Fitting a nanobody to a hydrophobic helical site with an acidic edge

A site that mixes hydrophobic side chains with carboxylates poses a double problem: the binder must cover the nonpolar surface closely while leaving each charge either paired or in water. The target here, an HTH merR-type domain-containing protein from Bacillales, offered such a site, built from helices and neighbouring loops. The binder was a nanobody of 124 residues. All structures and effects on binding described here are a prediction model's estimates, and none was measured.

Target sequence: MSNNKKYSIGEFSAKTGTSIRTLHYYDEIGLLKAEKQLSSGHRQYNDQDVLTLQKIVSFKFLGYSLEQIGKMMKESSFNSNLNDTLQKQKKAFEQKKEQIETTLNAINRTIELIADEGEVDSPVLMSLINSMQIEKDQRLWVEQHISKDVADQLFNKPKEELVALDKEFIQLSKEVKRLMGKSVQDPEVQELVDKHMKATFEFVGEEAIYAIQDLEDLEKERLENMFSSPYTKEEEEWLNQAMEYYMIQNGMYTPKVD

Starting nanobody: QVQLVETGGGLVQPGGSLRLSCAASGFTVSIFRMGWARQVPGKGLEWVSYIRRNGKIYYQSSVKGRFTISRDNAKSTVYLQMNSLKPEDTAVYYCARAVWILWLRGGLTEITYWGQGTQVTVSS

Backbone model:
């Protein structure tokens, strides 16, 4: 039993590899308290303090905060709580790993799009990144409120198809920016609307378009709120007016009696 | 080609009844929201009633209890039975097919396809 050996703060720092400043801080916040030598008032540490510091260092390595470490070491049932705590920490890091992988995938897709398409308008790029960010939440919502089959159709597309869709979206958004302010009757504007509607239909698919029609108004509002539009309110209103005229030109809309 | 053709309008006395019919072609009626909107003179279009794909029905509060919407999928026809008609029901009534479309990576918008309309006049 060598528990009687005492160390000065300098000796303890050298033994443990923890800086004197850090040891002062741990004593100050009560995480690792030093005993005061009676004759000098200097800090003293013992072999039990080495073991305590080793626990602190180990839990810091495992990603715990000093506050969490303090709470863990105060509990009377440390061993049984340790397993539960480690299981929770494992799950938290598994979730962080998934988030990092999702982020890296989004970054890689964005880099590839910029390389292929050149300069992309900032709101358009942010809309694409937002879509990648919320994709998991969108899938879960579609599975819950529509069906798994529709969700699989929307979210399990091959990479080649997703890349082609992103490129088409970028090109269509450039045309919106270029044509904004022209008459909605302009043939170029009507062609833009036609392309935009066809691309949406191809991406969403017929089954999903039909399933959306069964949503209640509140569910529709929630679906709307999931999207980050790349367009200003003025651009959206202009597009809606262009779409109304498109419907008239295709013989599906009868003019109001006047 | 999508077409909606309304019939059954006309002149009627207050308290009278009319039945509007909408013959649809170029699509399957049962898979869309189908209904009736009206344009009251000097005002914009307003929904009167519609049937969703799942069969749920909406009525505007001013017509609830007086109007009944129905759908015959075999005939591709939507009906609006209008009872206890009032002068304020005077309007052009349009058959409509409504869909909610996602803009490509944008928002959700409602796209409505209208028929030619049929005049309903409620007058002494």
């Amino acid at each position: 039993m060598s528990n009687n050996k005492k160390y000065s703060i300098g000796e303890f720092s050298a033994k443990t590899g923890t800086s004197i400043r850090t040891l002062h801080y741990y004593d100050e916040i009560g995480l690792l308290k030093a005993e005061k030598q009676l004759s000098s008032g200097h800090r003293q540490y013992n072999d039990q303090d080495v073991l305590t510091l080793q626990k602190i260092v180990s839990f810091k390595f495992l990603g715990y905060s000093l506050e969490q470490i303090g709470k863990m070491m105060k509990e009377s049932s440390f061993n049984s709580n340790l397993n539960d705590t480690l299981q929770k920490q494992k799950k938290a890091f598994e979730q962080k790993k998934e988030q990092i992988e999702t982020t890296l995938n989004a970054i890689n897709r964005t880099i590839e799009l910029i390389a292929d398409e050149g300069e992309v308008d900032s709101p358009v790029l942010m809309s694409l990144i937002n879509s990648m960010q919320i994709e998991k939440d969108q899938r879960l919502w579609v599975e819950q409120h529509i069906s798994k089959d529709v969700a699989d159709q929307l979210f399990n597309k091959p990479k080649e198809e997703l890349v082609a869709l992103d490129k088409e979206f970028i090109q269509l958004s450039k045309e919106v920016k270029r044509l904004m302010g022209k008459s909605v009757q302009d043939p170029e504007v009507q062609e833009l609307v036609d392309k935009h509607m066809k691309a949406t239909f191809e991406f969403v698919g017929e089954e999903a378009i039909y399933a959306i029609q069964d949503l209640e108004d509140l569910e529709k509002e929630r679906l709307e709120n999931m999207f980050s539009s790349p367009y200003t309110k003025e651009e959206e209103e202009w597009l809606n007016q262009a779409m109304e005229y498109y419907m008239i030109q295709n013989g599906m809309y009868t003019p109001k009696v006047d | 080609q999508v077409q909606l053709v309304e019939t059954g309008g006309g002149l009627v006395q207050p308290g009278g009844s009319l039945r509007l019919s909408c013959a649809a072609s170029g699509f399957t009626v049962s898979i869309f929201r189908m209904g009736w909107a009206r344009q009251v003179p000097g005002k914009g279009l307003e929904w009167v009633s519609y049937i969703r794909r799942n069969g749920k029905i909406y009525y505007q509060s001013s017509v609830k209890g007086r109007f009944t919407i129905s759908r015959d999928n075999a005939k591709s026809t939507v009906y609006l039975q209008m009872n206890s008609l009032k002068p304020e029901d005077t309007a052009v009534y349009y058959c409509a097919r409504a869909v909610w479309i996602l803009w490509l990576r944008g928002g959700l918008t409602e796209i409505t396809y209208w028929g030619q309309g049929t005049q309903v006049t409620v007058s002494s």

Numbering runs sequentially along each chain and follows no antibody scheme. In the starting model, the binder's CDR3 laid Trp100, Ile101, Leu102, Trp103 and Leu104 against largely nonpolar target residues, while arginines and a lysine in CDR2 paired with the target's Asp214, Glu216 and Asp217. Each variant was made from the best design so far, the incumbent, and compared with it.

L102D/Y113F in the binder weakened predicted binding to the target. Both positions lay in CDR3. Leu102 had rested against the target's Val204, Ile212 and Phe227 and made a backbone hydrogen bond to Thr200, while the binder's Tyr113 had covered target Met247 and Met252. The variant could not be placed reliably, so its contacts were unknown. Burying a carboxylate among nonpolar groups is costly, which made Asp102 a plausible cause, but its effect could not be separated from the removal of the tyrosine hydroxyl. Neither change was kept.

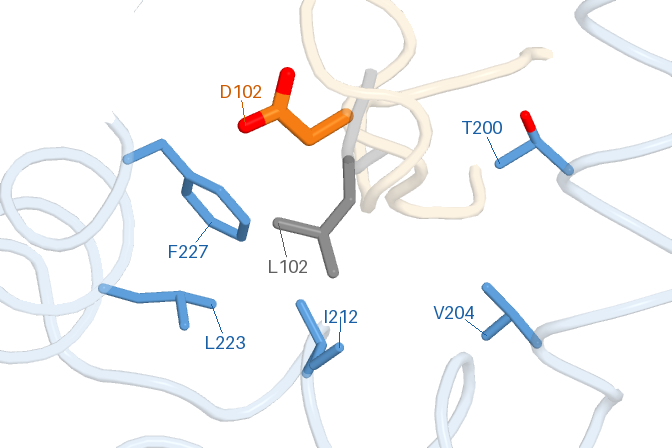
Binder change L102D, with the old side chain in gray, the new one in orange, and target residues including Val204, Ile212 and Phe227 in blue. Here and below, any dashes link polar atoms that lie close in one sampled model; the text goes by what most predictions agree on, which may be fewer bonds.

Swapping in R53K/Y113F was predicted to leave the nanobody a weaker binder. In CDR2, Arg53 had formed a salt bridge with target Asp214 and leaned on Tyr210, hydrogen bonding to its backbone. Lysine preserved the charge, yet again no dependable model of the complex emerged. Y113F was common to this variant and the previous one, which raised suspicion without isolating it. The starting design remained the incumbent.

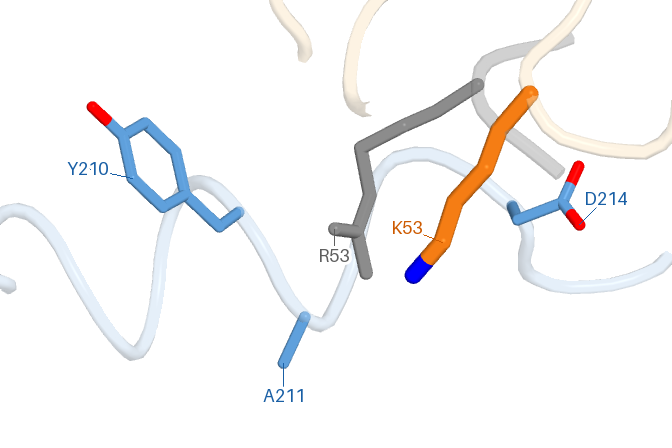
Binder change R53K beside target Tyr210, Ala211 and Asp214.

Following G106S, computed binding was greatly enhanced. Gly106 in CDR3 had only grazed the target's Phe227 and Pro230, whereas serine settled against Tyr231. Farther away, the binder's framework residue Val2 gained packing and a backbone-to-backbone hydrogen bond with target Ile248. There were losses too: binder Leu102 left target Ile212, and binder Leu104 gave up target Phe169 and its backbone hydrogen bond to Thr200. Serine is less flexible than glycine, so it may have steadied the loop in a better arrangement as well as adding a small contact. This variant became the incumbent.

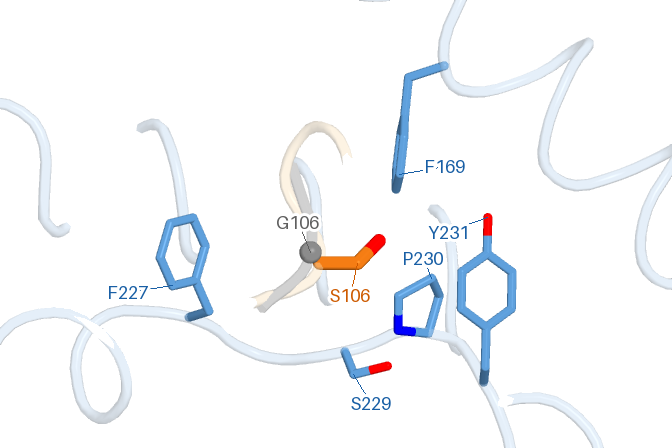
Binder change G106S beside target Phe227, Pro230 and Tyr231.

Introduced into the incumbent, K56R/V99L produced a large loss in predicted binding. Arg56 in CDR2 retained the salt bridge that lysine had made with target Glu216. In CDR3, Val99 had touched the target's Met247 and Met252, but leucine met Gln213 instead. The binder's Leu104 and Arg105 both lost target Leu165, with Leu104 moving onto Phe169 and Phe203. Leaving the methionines may have been costly, although the paired changes left the blame uncertain. Both were discarded.

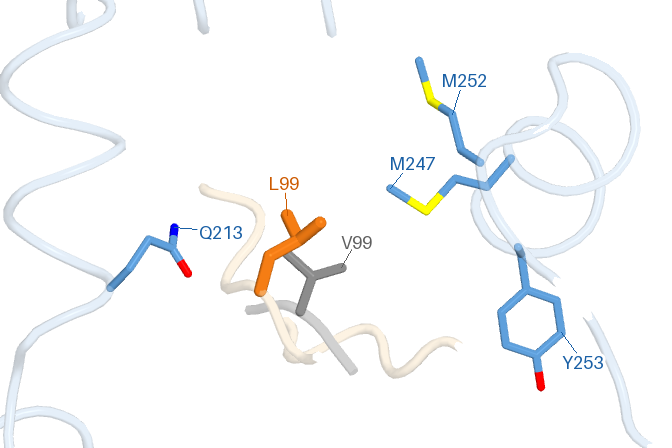
Binder change V99L beside target Gln213, Met247 and Met252.

W100E/I101L rendered the nanobody, by prediction, far less potent at binding than the incumbent. Trp100 in CDR3 had spread over target Ile212, Gln213 and Lys220, with a backbone hydrogen bond to Gln213, and its neighbour Ile101 had lain against target Met243 and Met247. The variant yielded no trustworthy placement. Glutamate might in principle pair with a lysine, but it cannot replace the broad face of an indole, and leucine branches differently from isoleucine. Either change could have contributed, and neither was retained.

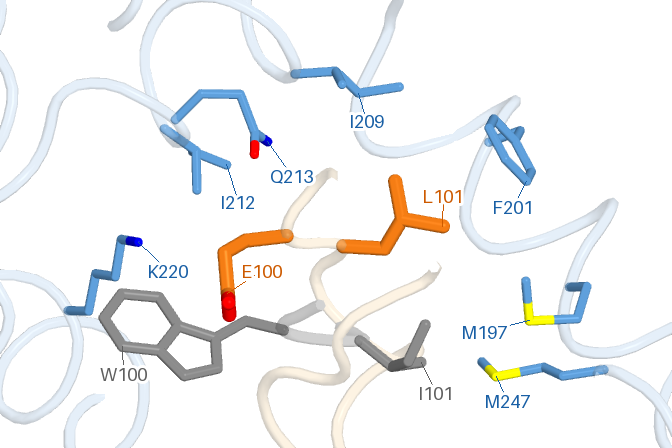
Binder changes W100E/I101L among target residues including Ile212, Gln213, Lys220 and Met247.

V99F was predicted to be affinity-enhancing. Phenylalanine kept valine's contacts with target Met247 and Met252 and also reached Ile209, Tyr210 and Gln213. The ring apparently spanned two stretches of the target, whereas leucine in the earlier pair had reached Gln213 while losing the methionines. Flexible, polarizable methionine side chains generally make good partners for an aromatic ring. V99F joined G106S in the incumbent.

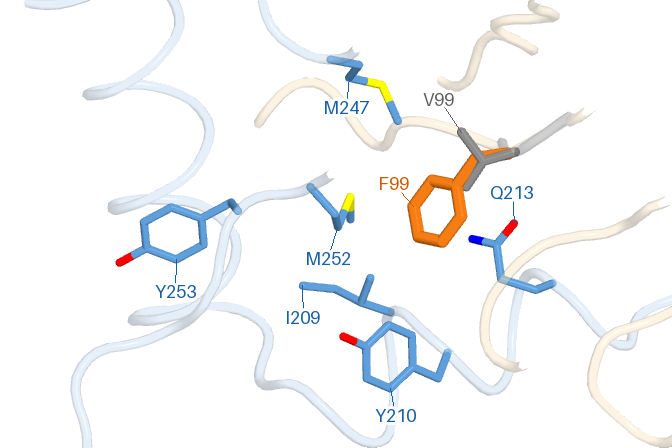
Binder change V99F among target Ile209, Tyr210, Gln213, Met247 and Met252.

S106T weakened modelled binding. Threonine still met target Tyr231 and added Phe169, Ser229 and Pro230, so the contacts alone did not explain the loss. Its extra methyl group may have crowded the target loop or restricted the binder's backbone unfavorably. Touching more residues need not mean fitting better, and Ser106 stayed.

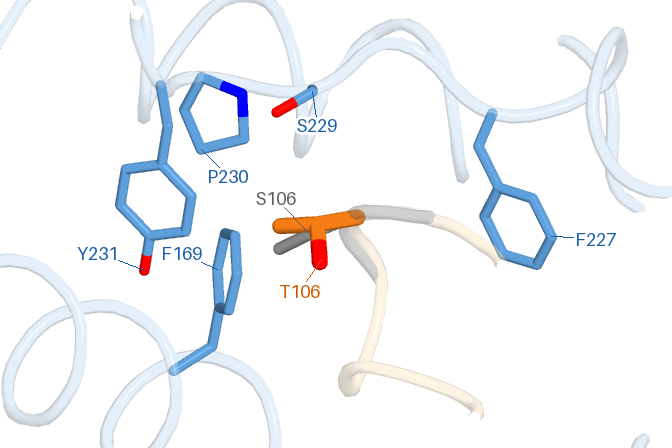
Binder change S106T beside target Phe169, Ser229, Pro230 and Tyr231.

Swapping in L104Y gave what was expected to be a weaker binder. Leu104 in CDR3 had sat against target Leu165 and Phe203. Tyrosine contacted Phe169, Leu172, Ala199, Thr200 and Phe203, hydrogen bonded to the backbone of Leu165, and restored the backbone hydrogen bond to Thr200. Meanwhile, the binder's Arg105 lost its contact with target Leu165. The cost of accommodating a larger ring and stripping water from its hydroxyl perhaps outweighed the additions. Leucine was retained.

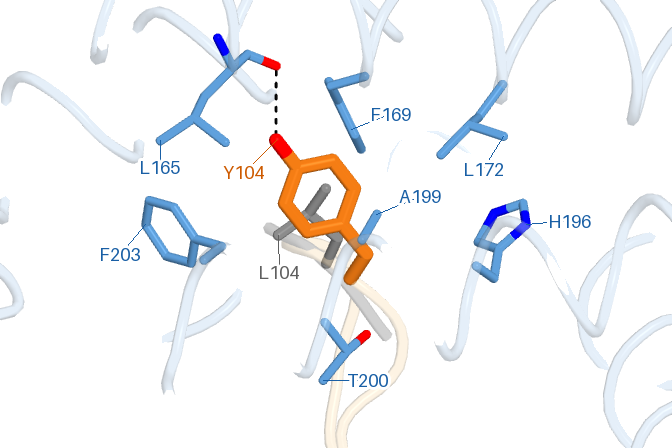
Binder change L104Y among target Leu165, Phe169, Leu172, Thr200 and Phe203.

Following G26D, predicted binding was essentially unaltered. This CDR1 position only brushed target Gly251, whether as glycine or as aspartate, although the binder's Val2 picked up a contact with that same residue. The new carboxylate probably remained in water, where it had little to gain or lose. The change was not carried forward.

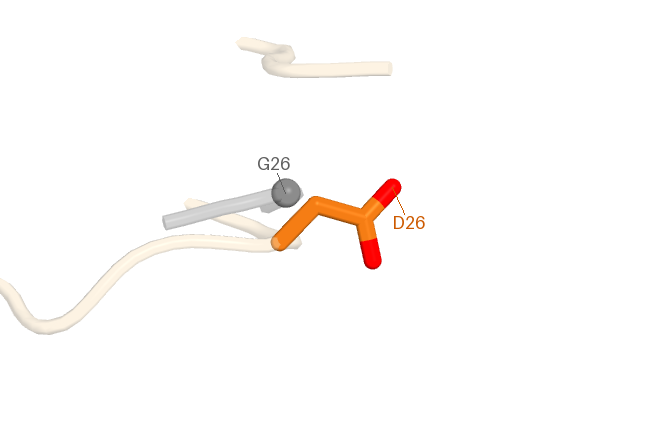
Binder change G26D, with no target residue near enough to be drawn.

Introduced into the incumbent, R52Y/R97T produced a loss in computed binding. Arg52 in CDR2 had formed a salt bridge with target Glu216, whereas tyrosine simply lay against Asp214. Arg97 in CDR3 had hydrogen bonded to the backbone of target Gly251, whereas threonine made no lasting contact. The binder's Arg53 gained a backbone hydrogen bond to target Asp214, but its Val2, Phe27 and Ile31 lost their packing against target Ile248, Gly251 and Met252, respectively. Both replaced arginines may have served as long polar anchors, though their separate contributions were unresolved. The incumbent stood.

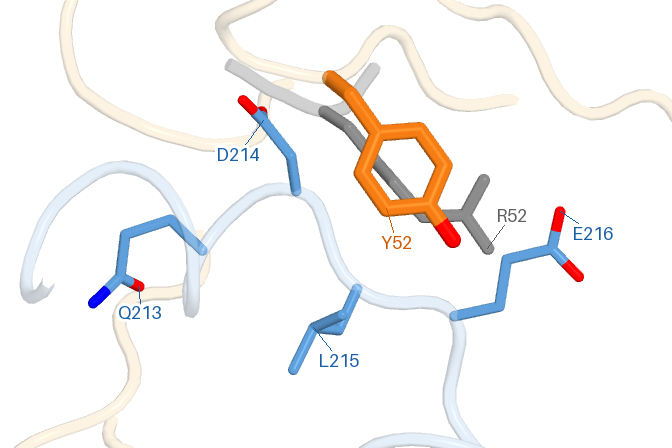
Binder change R52Y beside target Asp214, Leu215 and Glu216.

R53L/L102I made the nanobody a more potent binder in the prediction. Leu53 gave up arginine's salt bridge with target Asp214 and its hydrogen bond to the Tyr210 backbone, but it stayed against Tyr210, reached Gln213 and made a backbone hydrogen bond to Asp214. The binder's Ile102 preserved the interactions with target Thr200 and Val204 while exchanging Phe227 for Ile209 and Ile212. Binder Leu108, in turn, lost Ile212. Better nonpolar fit at either changed position could account for the gain, so neither earned sole credit. Both changes entered the incumbent.

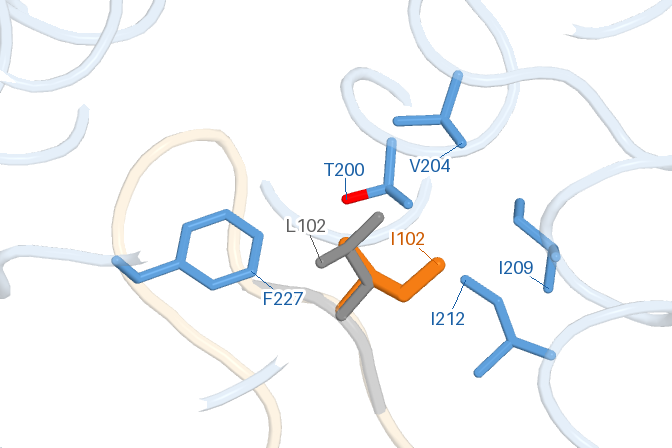
Binder change L102I among target Thr200, Val204, Ile209, Ile212 and Phe227.

I31M/S106T was computed to be affinity-reducing. Ile31 in CDR1 had touched both Tyr210 and Met252 of the target, and methionine kept only Tyr210. The binder's Thr106 added target Phe169 and Ser229 to serine's contacts with Pro230 and Tyr231. Elsewhere, binder Trp103 gained a hydrogen bond to target Asn240, and binder Arg105 gained one to Ser131 while losing its packing there and its backbone hydrogen bond to Ser127. Because S106T had already been unfavorable alone, it was a likely contributor, leaving the effect of I31M uncertain. Neither was adopted.

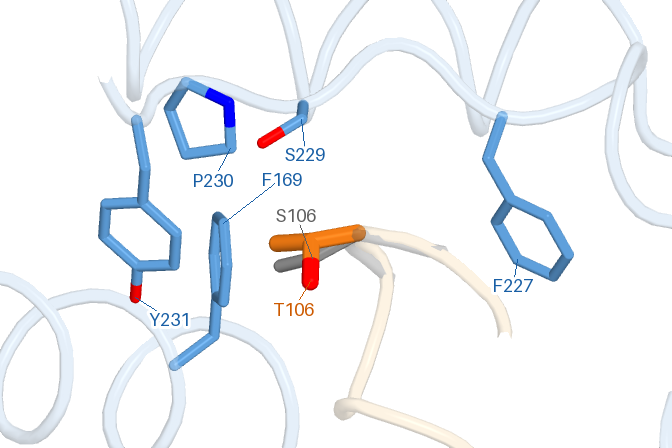
Binder change S106T near target Phe169, Phe227, Ser229, Pro230 and Tyr231.

W100I/W103D in the binder weakened predicted binding. Ile100 kept the backbone hydrogen bond to target Gln213 and the contact with Lys220, and added packing against Ile212 and Gln213. Farther along CDR3, Trp103 had nestled against target His196, Leu239 and Met243, but aspartate touched only Phe169. The binder's Ile101 lost target Met247, and its Ile102 lost both packing and hydrogen bonding with Thr200. New links from binder Arg33 and Tyr50 to target Asp217, and from binder Arg52 to Glu216, evidently did not compensate. The pattern suggested a partly unseated CDR3, and both tryptophans stayed.

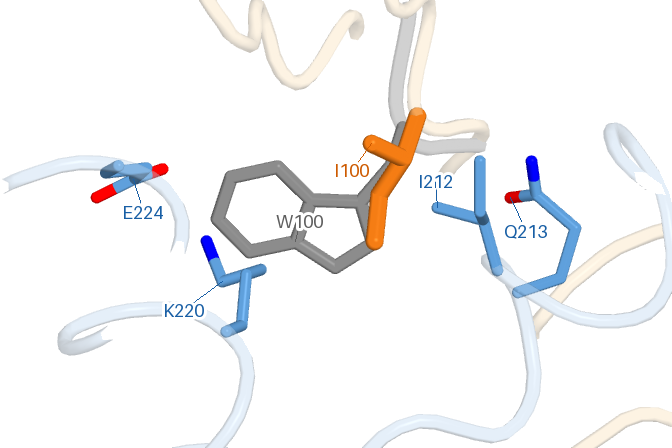
Binder change W100I beside target Ile212, Gln213 and Lys220.

Swapping in N54Y left the nanobody a weaker binder in the model. Asn54 in CDR2 had both touched target Asp214 and made a backbone hydrogen bond to it. Tyrosine kept the contact but lost the bond. Asparagine readily adopts turn conformations that are less comfortable for tyrosine, so the change may have tilted the backbone away from its partner. It was set aside.

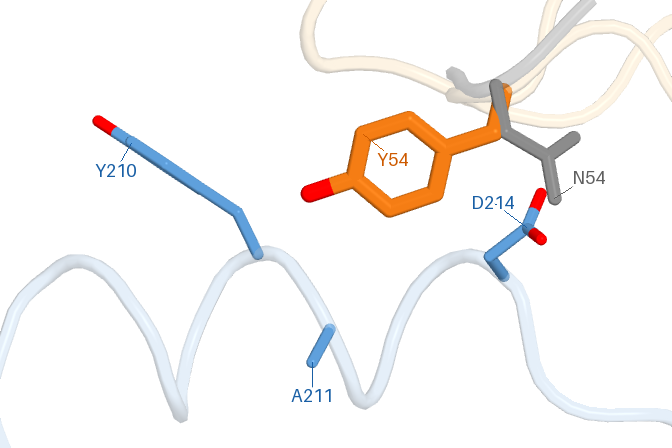
Binder change N54Y beside target Tyr210, Ala211 and Asp214.

Following L108I, computed binding was about the same. Leu108 in CDR3 had contacted target Leu223 and Glu224, while isoleucine contacted Leu223 and Phe227. Binder Trp100 gained target Ile212 and Leu215, and binder Trp103 hydrogen bonded to Asn240, but binder Ile102 lost Val204. These small exchanges apparently balanced, and the incumbent was kept.

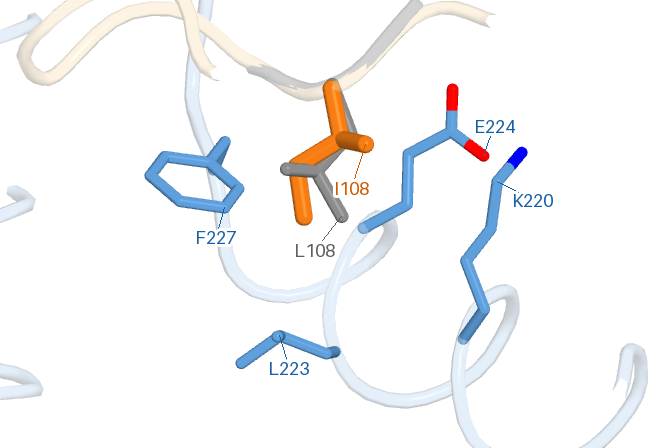
Binder change L108I beside target Leu223, Glu224 and Phe227.

The best design overall carried R53L/V99F/L102I/G106S. It was predicted to bind far better than the starting nanobody, and its interface was modelled with confidence.

Final nanobody: QVQLVETGGGLVQPGGSLRLSCAASGFTVSIFRMGWARQVPGKGLEWVSYIRLNGKIYYQSSVKGRFTISRDNAKSTVYLQMNSLKPEDTAVYYCARAFWIIWLRSGLTEITYWGQGTQVTVSS

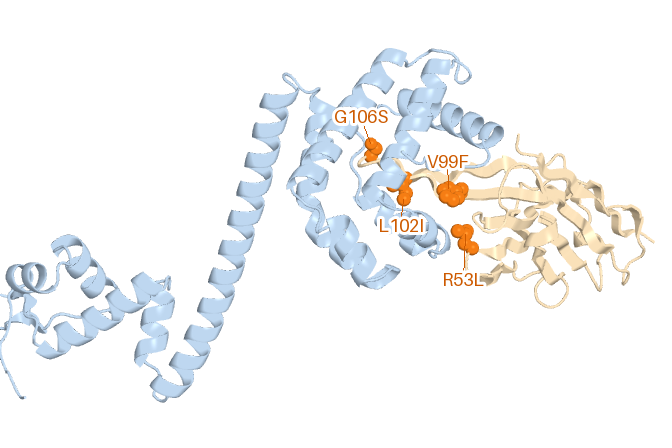
The whole final complex, with the target in pale blue, the binder in pale orange, and the side chains changed by R53L/V99F/L102I/G106S as orange spheres.

Taken together, the predictions favored an interface carried by a largely hydrophobic CDR3. They preferred phenylalanine at binder position 99, spanning the target's Tyr210, Met247 and Met252, along with tryptophans at 100 and 103 and aliphatic side chains at 101, 102 and 104, although the evidence for positions 100 to 103 came only from paired changes. At 106, serine suited the target loop better than glycine or threonine. Around this core, the favored binder kept Arg52 and Lys56 paired with target Glu216, Asn54 against target Asp214, and Arg97 on the backbone of target Gly251. Binder position 53 did not need a charge, and positions 26 and 108 tolerated the substitutions tried. The predictions argued against carboxylates in the hydrophobic stretch of CDR3, tyrosine at 54 or 104, and choosing a larger side chain merely because it touched more of the target.